Mutations at the interface of a nanobody and a bacterial helix-turn-helix protein

The target is a bacterial helix-turn-helix protein, or possibly one domain of it: MELTSIGKNIRKFRHALSLRLEDLAEKAGLSVNYVGALERGEKFPSLGSFILIANALEVSADLLLADVLTAGYTVKESLLAEKLDGLSVPQRNQVYTVLDALLQTIQ

The starting binder is a nanobody (VHH) of 117 residues: QWQLVESGGGLVQAGGSLRLSCTASGFTVSNYPMGWYRQTAGNEREWVAFIYRDGATLYADSVKGRFTISRDNAKNTVYLQMNSLKPEDTAVYYCAAWSSSRLGLSWGQGTPVTVSS

This is the structural model for those sequences.
């Protein structure tokens, strides 16, 4: 199990948001030194600290744990949800109806 | 497709104020964290402010107390109220939407702000 991968993923998403370490620490309510140690893999986060960081990054826990979990979340389902976000309720229902019909035809 | 369109930039004297607007289409702004970034020539984009889905806000130290991010869900619009402007605030300002499923930020075209002394 690659325990440093959690810290690498925290850093990846922090960099994707262009946040400094102190910005993430401020939002998460954690010390800058602690968050830095987590990102470098020098410490393993407690469950509480992990949740605070995931919420501060606005990422699902699955994305932070992607390299250590055996049952992973798929990004494709999230992309479908994003495509549906701009549709009206009737349009969204129409998409679901077509999807259900297609799924009935697949053995 | 997601689109973000910024407006409200321009030329302003130091100490003055501007309000930037960012109107979104293709998604609902309250469903995603939204942010403002800025860029000067030859530098990387710098994070300025962020508004979370629950309405909580976060600011870069350089703008705390002077800038305010907000959103109007009825207009699908995010704002950046910039007060007590300094020449150092001169930049192109970009609106951005965060999507963890896209693993990144979706950007607008940018609106230039110039603060003269």
């Amino acid at each position: 199990m690659e325990l440093t991968s959690i810290g690498k993923n925290i850093r990846k998403f922090r960099h994707a948001l262009s946040l400094r370490l102190e910005d993430l620490a401020e939002k998460a309510g954690l010390s800058v030194n602690y968050v830095g140690a987590l990102e470098r893999g020098e410490k393993f986060p407690s469950l509480g600290s992990f949740i605070l960081i995931a919420n501060a990054l606005e990422v699902s826990a699955d994305l932070l744990l992607a390299d250590v979990l055996t049952a992973g979340y798929t990004v494709k389902e999230s992309l479908l949800a994003e495509k549906l976000d701009g549709l009206s309720v009737p349009q969204r229902n129409q998409v679901y109806t077509v999807l259900d019909a297609l799924l009935q035809t697949i053995q | 497709q997601w689109q973000l369109v910024e407006s409200g930039g321009g030329l302003v004297q130091a100490g003055g104020s501007l309000r930037l607007s960012c109107t979104a289409s293709g998604f609902t702004v309250s469903n995603y964290p939204m942010g403002w970034y800025r860029q000067t020539a030859g530098n990387e984009r710098e994070w300025v402010a962020f508004i979370y889905r629950d309405g909580a806000t976060l600011y870069a130290d350089s703008v705390k107390g002077r800038f305010t991010i907000s959103r109007d869900n009825a207009k699908n619009t995010v704002y950046l109220q910039m007060n007590s402007l300094k020449p150092e605030d001169t930049a192109v300002y970009y609106c951005a939407a965060w999507s963890s499923s896209r693993l990144g930020l979706s950007w607008g075209q940018g609106t230039p702000v110039t603060v003269s002394s």

The site combines a nonpolar patch, formed by target Phe13, Ala16 and Leu17, with a loop carrying Glu58 and a rim of charged residues. The binder's CDR3 lays Trp98 on the patch and reaches target Glu82, while Pro33 in CDR1 and Tyr52 and Arg53 in CDR2 gather around target Glu58. The framework also takes part: binder Tyr37 and Trp47 lie along target Leu17 to Asp23, and binder Asp61 and Lys64 form salt bridges with target Arg20 and Glu26, respectively. Numbering is sequential along each chain and follows no antibody scheme.

All structures and outcomes here are computed, so each verdict comes from a prediction and not from an experiment. Each mutant is built on and compared with the reference, the best design up to that point.

P33E is predicted to weaken binding greatly. The binder's proline rests against target Glu58, and with glutamate in its place the complex cannot be modelled reliably. A likely reason is that a nonpolar contact gives way to a negative charge beside another negative charge.

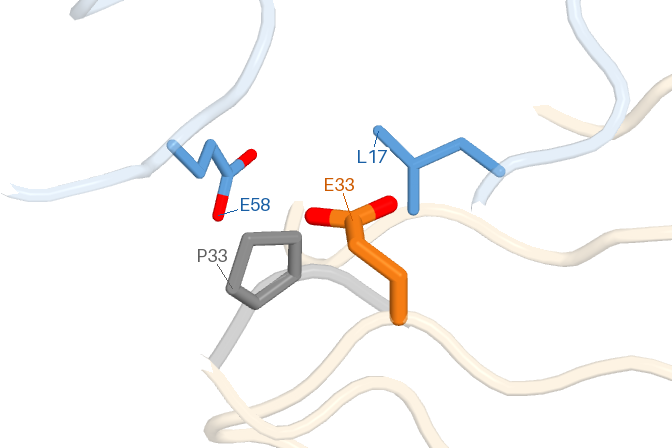
P33E beside target Leu17 and Glu58, with the old side chain in gray, the new one in orange and target residues in blue. Only one of the repeated predictions is pictured each time, with dashes for its possible hydrogen bonds; some don't hold up in repeat predictions, and the text doesn't count them.

Together, A56E and S101R are predicted to strengthen binding. Binder Ala56 in CDR2 only grazes target Lys27, whereas glutamate forms a salt bridge with it. In CDR3, Ser101 hydrogen bonds to target Glu82; the longer arginine instead forms a salt bridge with target Asp62, hydrogen bonds to Ser60 and Ser78, and lies against Leu63 and Ser78. Nearby, binder Ser100 gains contact with target Phe13, and binder Trp98 loses contact with target Val59. Each mutation supplies a complementary charge, so either or both could account for the gain. This mutant becomes the reference.

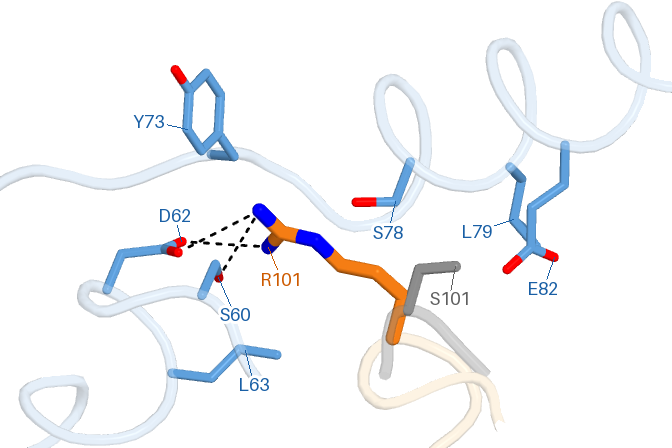
S101R among target residues including Ser60, Asp62, Leu63, Ser78 and Glu82.

Combining Y52F with W98F sharply weakens predicted binding. Binder Tyr52 sits against target Lys27, Ala56 and Glu58 and hydrogen bonds to the backbone of that alanine. Binder Trp98 covers the nonpolar patch while bonding to the backbone of target Leu57 and Glu58. The mutant has no dependable binding pose. Phenylalanine is still aromatic but lacks the tyrosine hydroxyl and the indole NH, so lost backbone bonds are a plausible cause, although the two mutations cannot be separated.

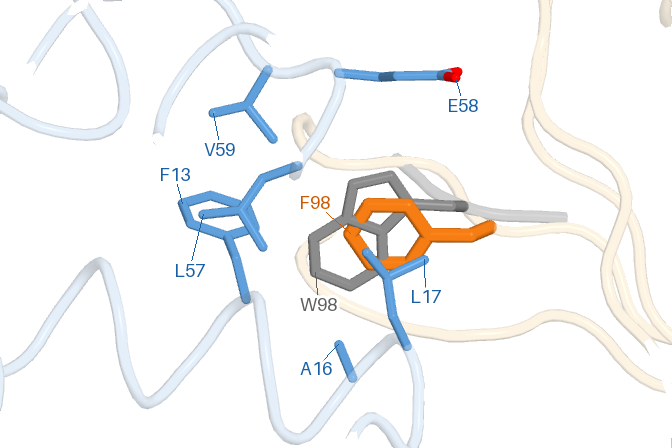
W98F with target Phe13, Ala16, Leu17 and Leu57 to Val59.

W98R alone is also predicted to weaken binding by a wide margin, and leaves the nanobody's placement uncertain. Arginine can donate hydrogen bonds, but it has no broad ring to spread over target Phe13, Ala16 and Leu17. This suggests that a donor is not enough at position 98 and that nonpolar coverage matters too.

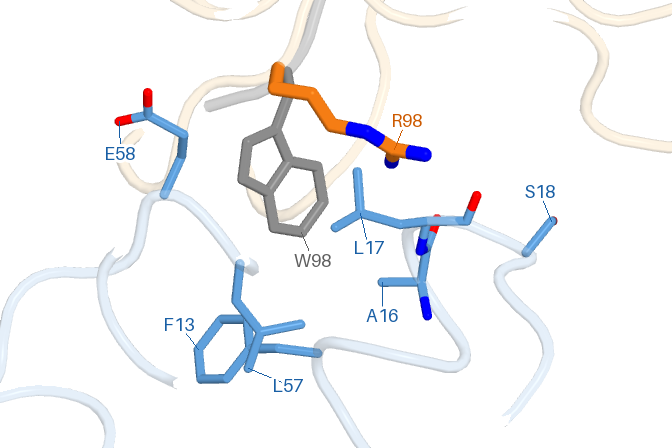
W98R overlaid on the reference pose, near target Phe13, Ala16, Leu17, Leu57 and Glu58.

For R53H with R101Q, the prediction is much weaker binding. In the reference, binder Arg53 pairs with target Glu58 and binder Arg101 with target Asp62. Histidine is mostly uncharged and glutamine is neutral, so the mutant probably gives up these salt bridges. Its modelled pose is too uncertain to confirm that, and the share of each mutation is unknown.

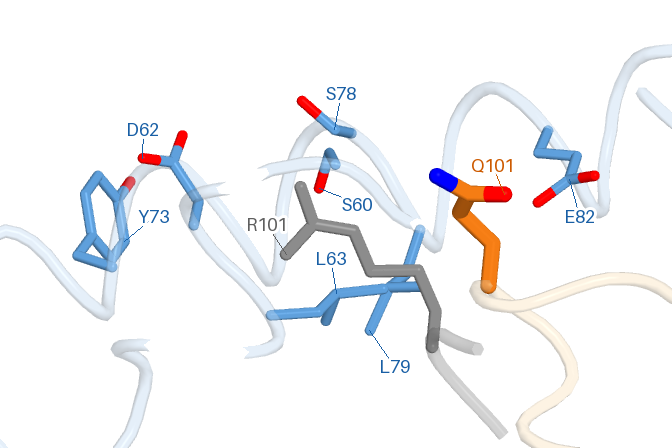
R101Q with target Ser60, Asp62, Leu63, Ser78 and their neighbours.

Y52W is expected to weaken binding severely. The binder's tyrosine fits among target Lys27, Ala56 and Glu58 and bonds to the backbone there, but no convincing complex emerges with tryptophan. The larger ring may crowd this space, and it cannot place a donor where the hydroxyl sits.

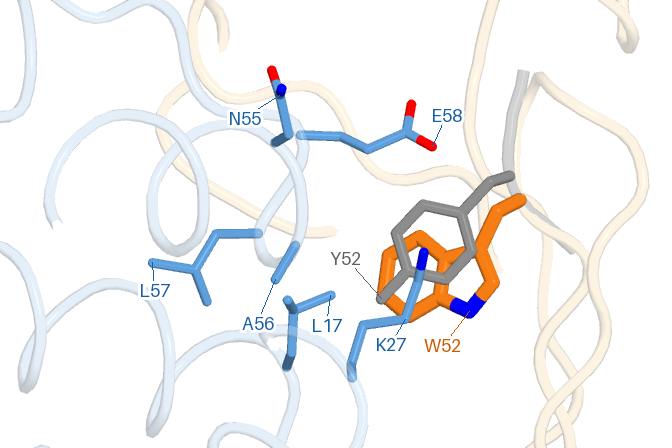
Y52W beside target Leu17, Lys27 and Asn55 to Glu58.

With P33S, predicted binding is far weaker. Serine replaces the ring that leans on target Glu58, and the mutant settles into no reliable pose. Since serine is neutral, charge repulsion cannot explain both this result and that of P33E. What the two mutants share is a polar side chain in place of a nonpolar one, which may be the more important change.

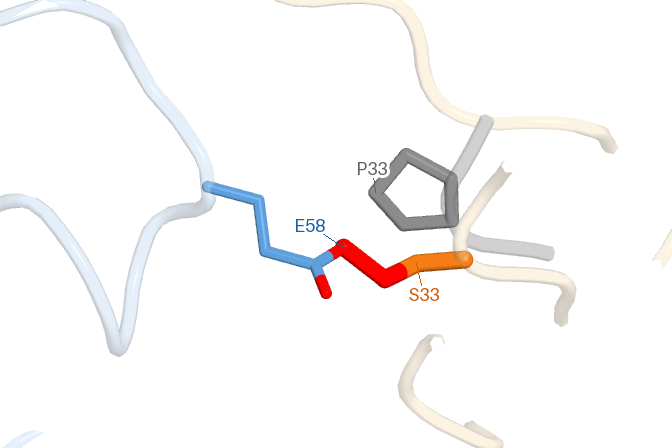
P33S next to target Glu58.

L105F, in CDR3, is predicted to weaken binding. Both leucine and phenylalanine contact target Leu17, so the larger ring finds no new partner. Elsewhere, binder Asp61 is no longer close to the like charge of target Glu26, which should if anything help. The contacts do not explain this loss.

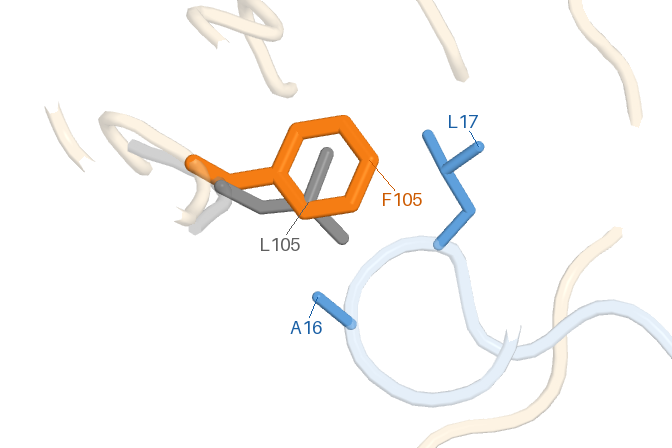
L105F beside target Ala16 and Leu17.

S99T weakens computed binding greatly. Binder Ser99 hydrogen bonds to target Glu82, and although threonine keeps a hydroxyl, the mutant cannot be placed on the target with confidence. The added methyl group may turn the hydroxyl away or disturb the loop next to binder Trp98.

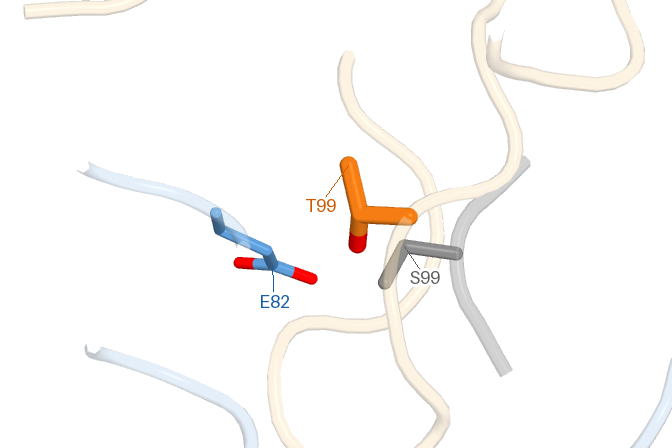
S99T overlaid on the reference pose, with target Glu82.

The CDR2 mutant F50T is predicted to bind much more weakly. Binder Phe50 presses on target Leu17, and the threonine version yields no trustworthy arrangement of the two chains. A short, partly polar side chain probably fails to reach the leucine and leaves a gap in the nonpolar part of the interface.

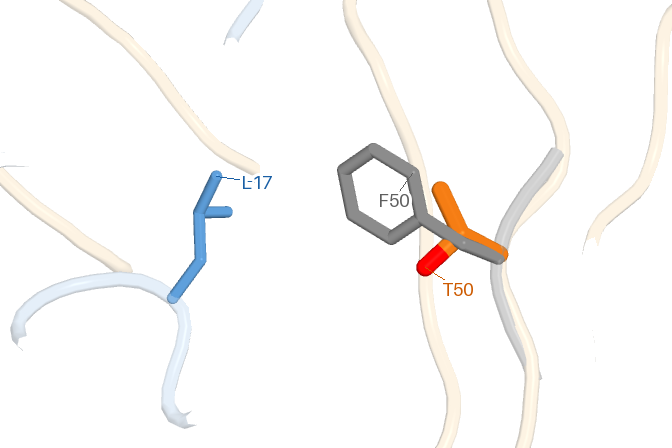
F50T overlaid on the reference pose, with target Leu17.

Y32K and L58N together are predicted to weaken binding substantially. Binder Tyr32 lies against target Glu82, and binder Leu58 against target Glu26 and Lys27. The new contacts cannot be read from so uncertain a model. Lysine might look a natural partner for Glu82, but charged side chains also offer carbon surface, which tyrosine and leucine may cover better than their replacements. Either mutation could be responsible.

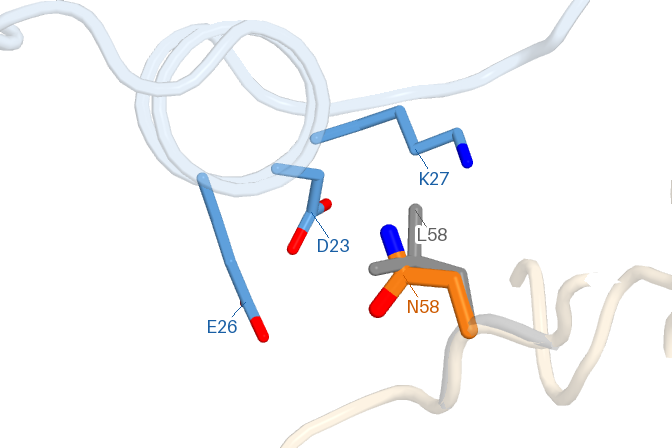
L58N overlaid on the reference pose, near target Asp23, Glu26 and Lys27.

Pairing S100R with R102S gives far weaker predicted binding. Binder Ser100 nestles against target Phe13 and Val59 and bonds to the Glu58 backbone, while binder Arg102 forms a salt bridge with target Glu82. The exchange preserves the net charge of CDR3, yet no credible pose remains, so charge alone does not appear to be enough. Crowding at position 100, loss of the salt bridge, or both could be at work.

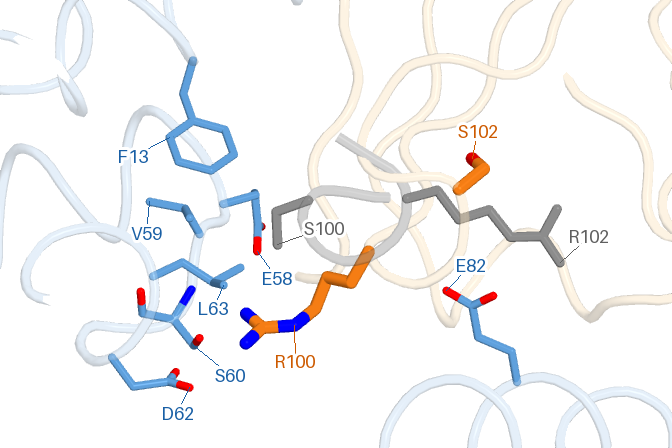
S100R and R102S overlaid on the reference pose, among target residues including Phe13, Glu58, Val59 and Glu82.

Y52F with S100R is likewise predicted to weaken binding greatly, again without a well-defined complex. This mutant keeps binder Arg102, but removes the hydroxyl that can bond to the target Ala56 backbone and puts a long side chain where serine meets target Phe13 and Val59. Both mutations have now appeared in other losing pairs, which casts suspicion on them without isolating either.

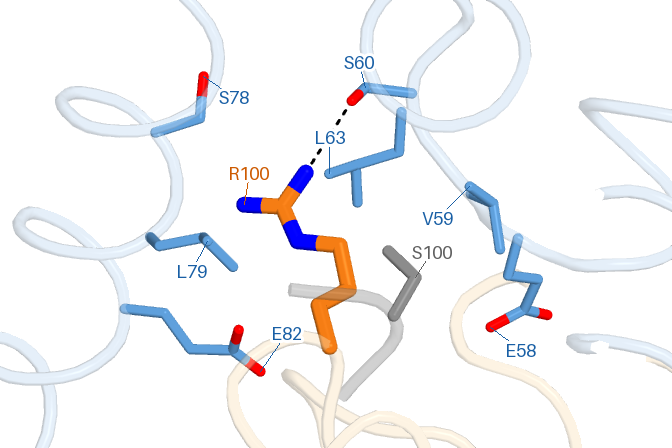
S100R with target Glu58, Val59, Ser60, Leu63 and nearby residues.

P33L is predicted to strengthen binding. Leucine keeps the proline's contact with target Glu58 and also reaches target Leu17. Binder Trp2 loses contact with target Glu82 and binder Leu105 eases away from target Leu17, but the balance is still favorable. Set beside the glutamate and serine mutants, this suggests that position 33 needs nonpolar surface more than it needs proline's rigidity. The mutant becomes the reference, carrying P33L along with A56E and S101R.

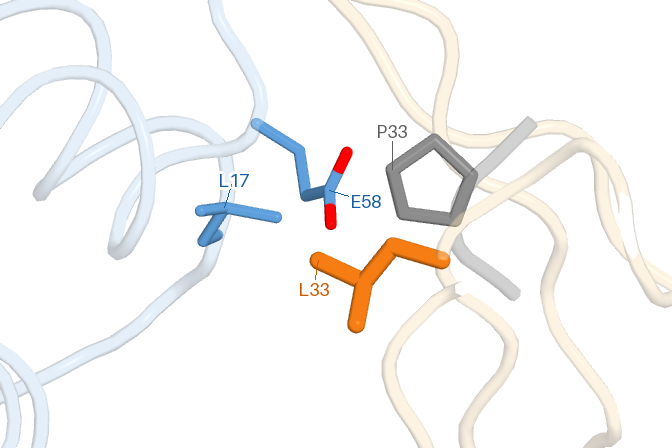
P33L beside target Leu17 and Glu58.

R101N plus L105P weakens binding in the prediction. Binder Arg101 bonds with target Ser60, Asp62 and Ser78, whereas the shorter asparagine merely brushes Ser60 and Leu63. Binder Leu105 has only a marginal contact with target Ala16 and Leu17, and proline makes no consistent one. The effects spread: binder Trp98 loses its contact with target Phe13 and its backbone hydrogen bonds, and binder Asp61 comes near the like charge of target Asp23. CDR3 may shift because its arginine anchor is gone, because proline reshapes it, or both.

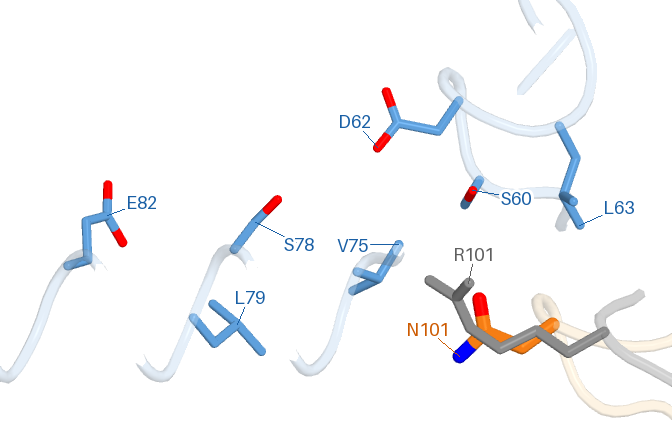
R101N among target residues including Ser60, Asp62, Leu63 and Ser78.

L103Y leaves predicted binding essentially unchanged. Tyrosine keeps the binder leucine's contact with target Phe13 and adds one with target Lys12. The position seems to have room for a larger side chain, but the extra contact brings no clear benefit, and the reference keeps Leu103.

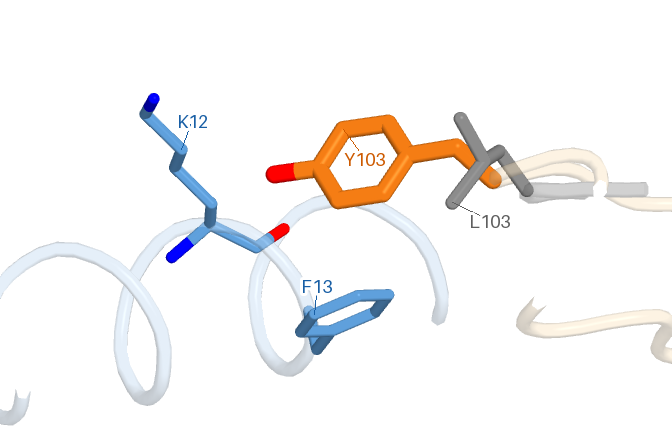
L103Y beside target Lys12 and Phe13.

W98F with S100T is predicted to weaken binding markedly, by a large margin. Binder Phe98 touches target Leu17 and Val59, but lacks the tryptophan's contacts with Phe13 and Ala16 and its bonds to the Leu57 and Glu58 backbone. Binder Thr100 keeps target Val59 and gains Leu63, while losing Phe13 and the serine's bond to the Glu58 backbone. Binder Leu105 regains target Leu17, and binder Arg101 loses its hydrogen bond to target Ser60. The new packing apparently cannot replace the hold on the target's backbone and Phe13, though neither mutation is tested alone.

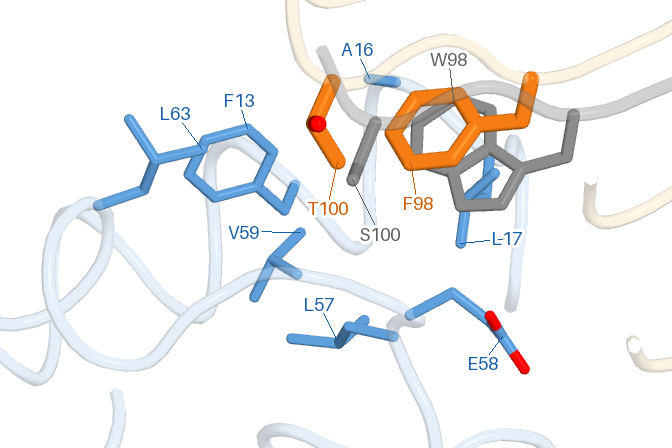
W98F and S100T with target Phe13, Ala16, Leu17, Leu57 to Val59 and Leu63.

The best design overall carries P33L, A56E and S101R. It is predicted to bind far more strongly than the starting nanobody, with moderate confidence in the modelled interface. Its sequence is: QWQLVESGGGLVQAGGSLRLSCTASGFTVSNYLMGWYRQTAGNEREWVAFIYRDGETLYADSVKGRFTISRDNAKNTVYLQMNSLKPEDTAVYYCAAWSSRRLGLSWGQGTPVTVSS

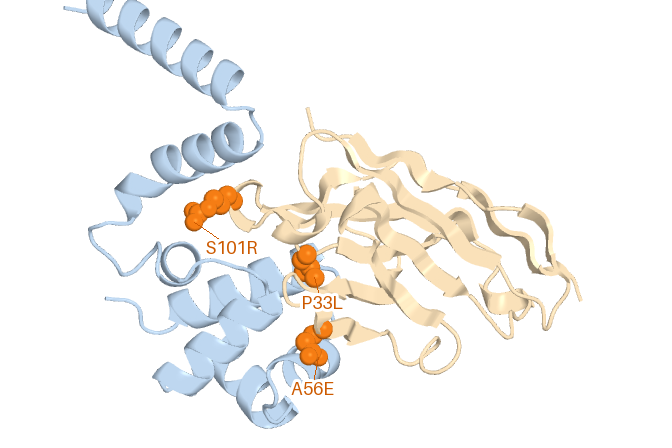
The whole final complex, with the target in pale blue, the binder in pale orange and the side chains changed by P33L, A56E and S101R as orange spheres.

The predictions favor a binder that covers target Phe13, Ala16 and Leu17 with nonpolar side chains while hydrogen bonding to the target backbone from Ala56 to Glu58. Binder Trp98 does both jobs. Around it, the preferred binder residues are leucine at 33 and phenylalanine at 50, both against target Leu17, and tyrosine at 52, which combines packing with a backbone bond. Serine is favored over threonine at 99. Keeping serine at 100 also looks prudent, although that position is only varied in pairs.

Around this core, the predictions favor binder arginines at 53 and 101, facing target Glu58 and Asp62, and the retention of binder Tyr32, Leu58 and Arg102, all on the evidence of paired mutations. The case for binder Glu56 is less clear, since its salt bridge to target Lys27 is not among the final design's main contacts. Position 103 accepts leucine or tyrosine. The changes to avoid, as modelled, are polar residues at 33, threonine at 50, bulkier rings at 52 or 105, replacement of Trp98, and combinations that remove the arginine salt bridges or the hydrogen bonds to the target's backbone.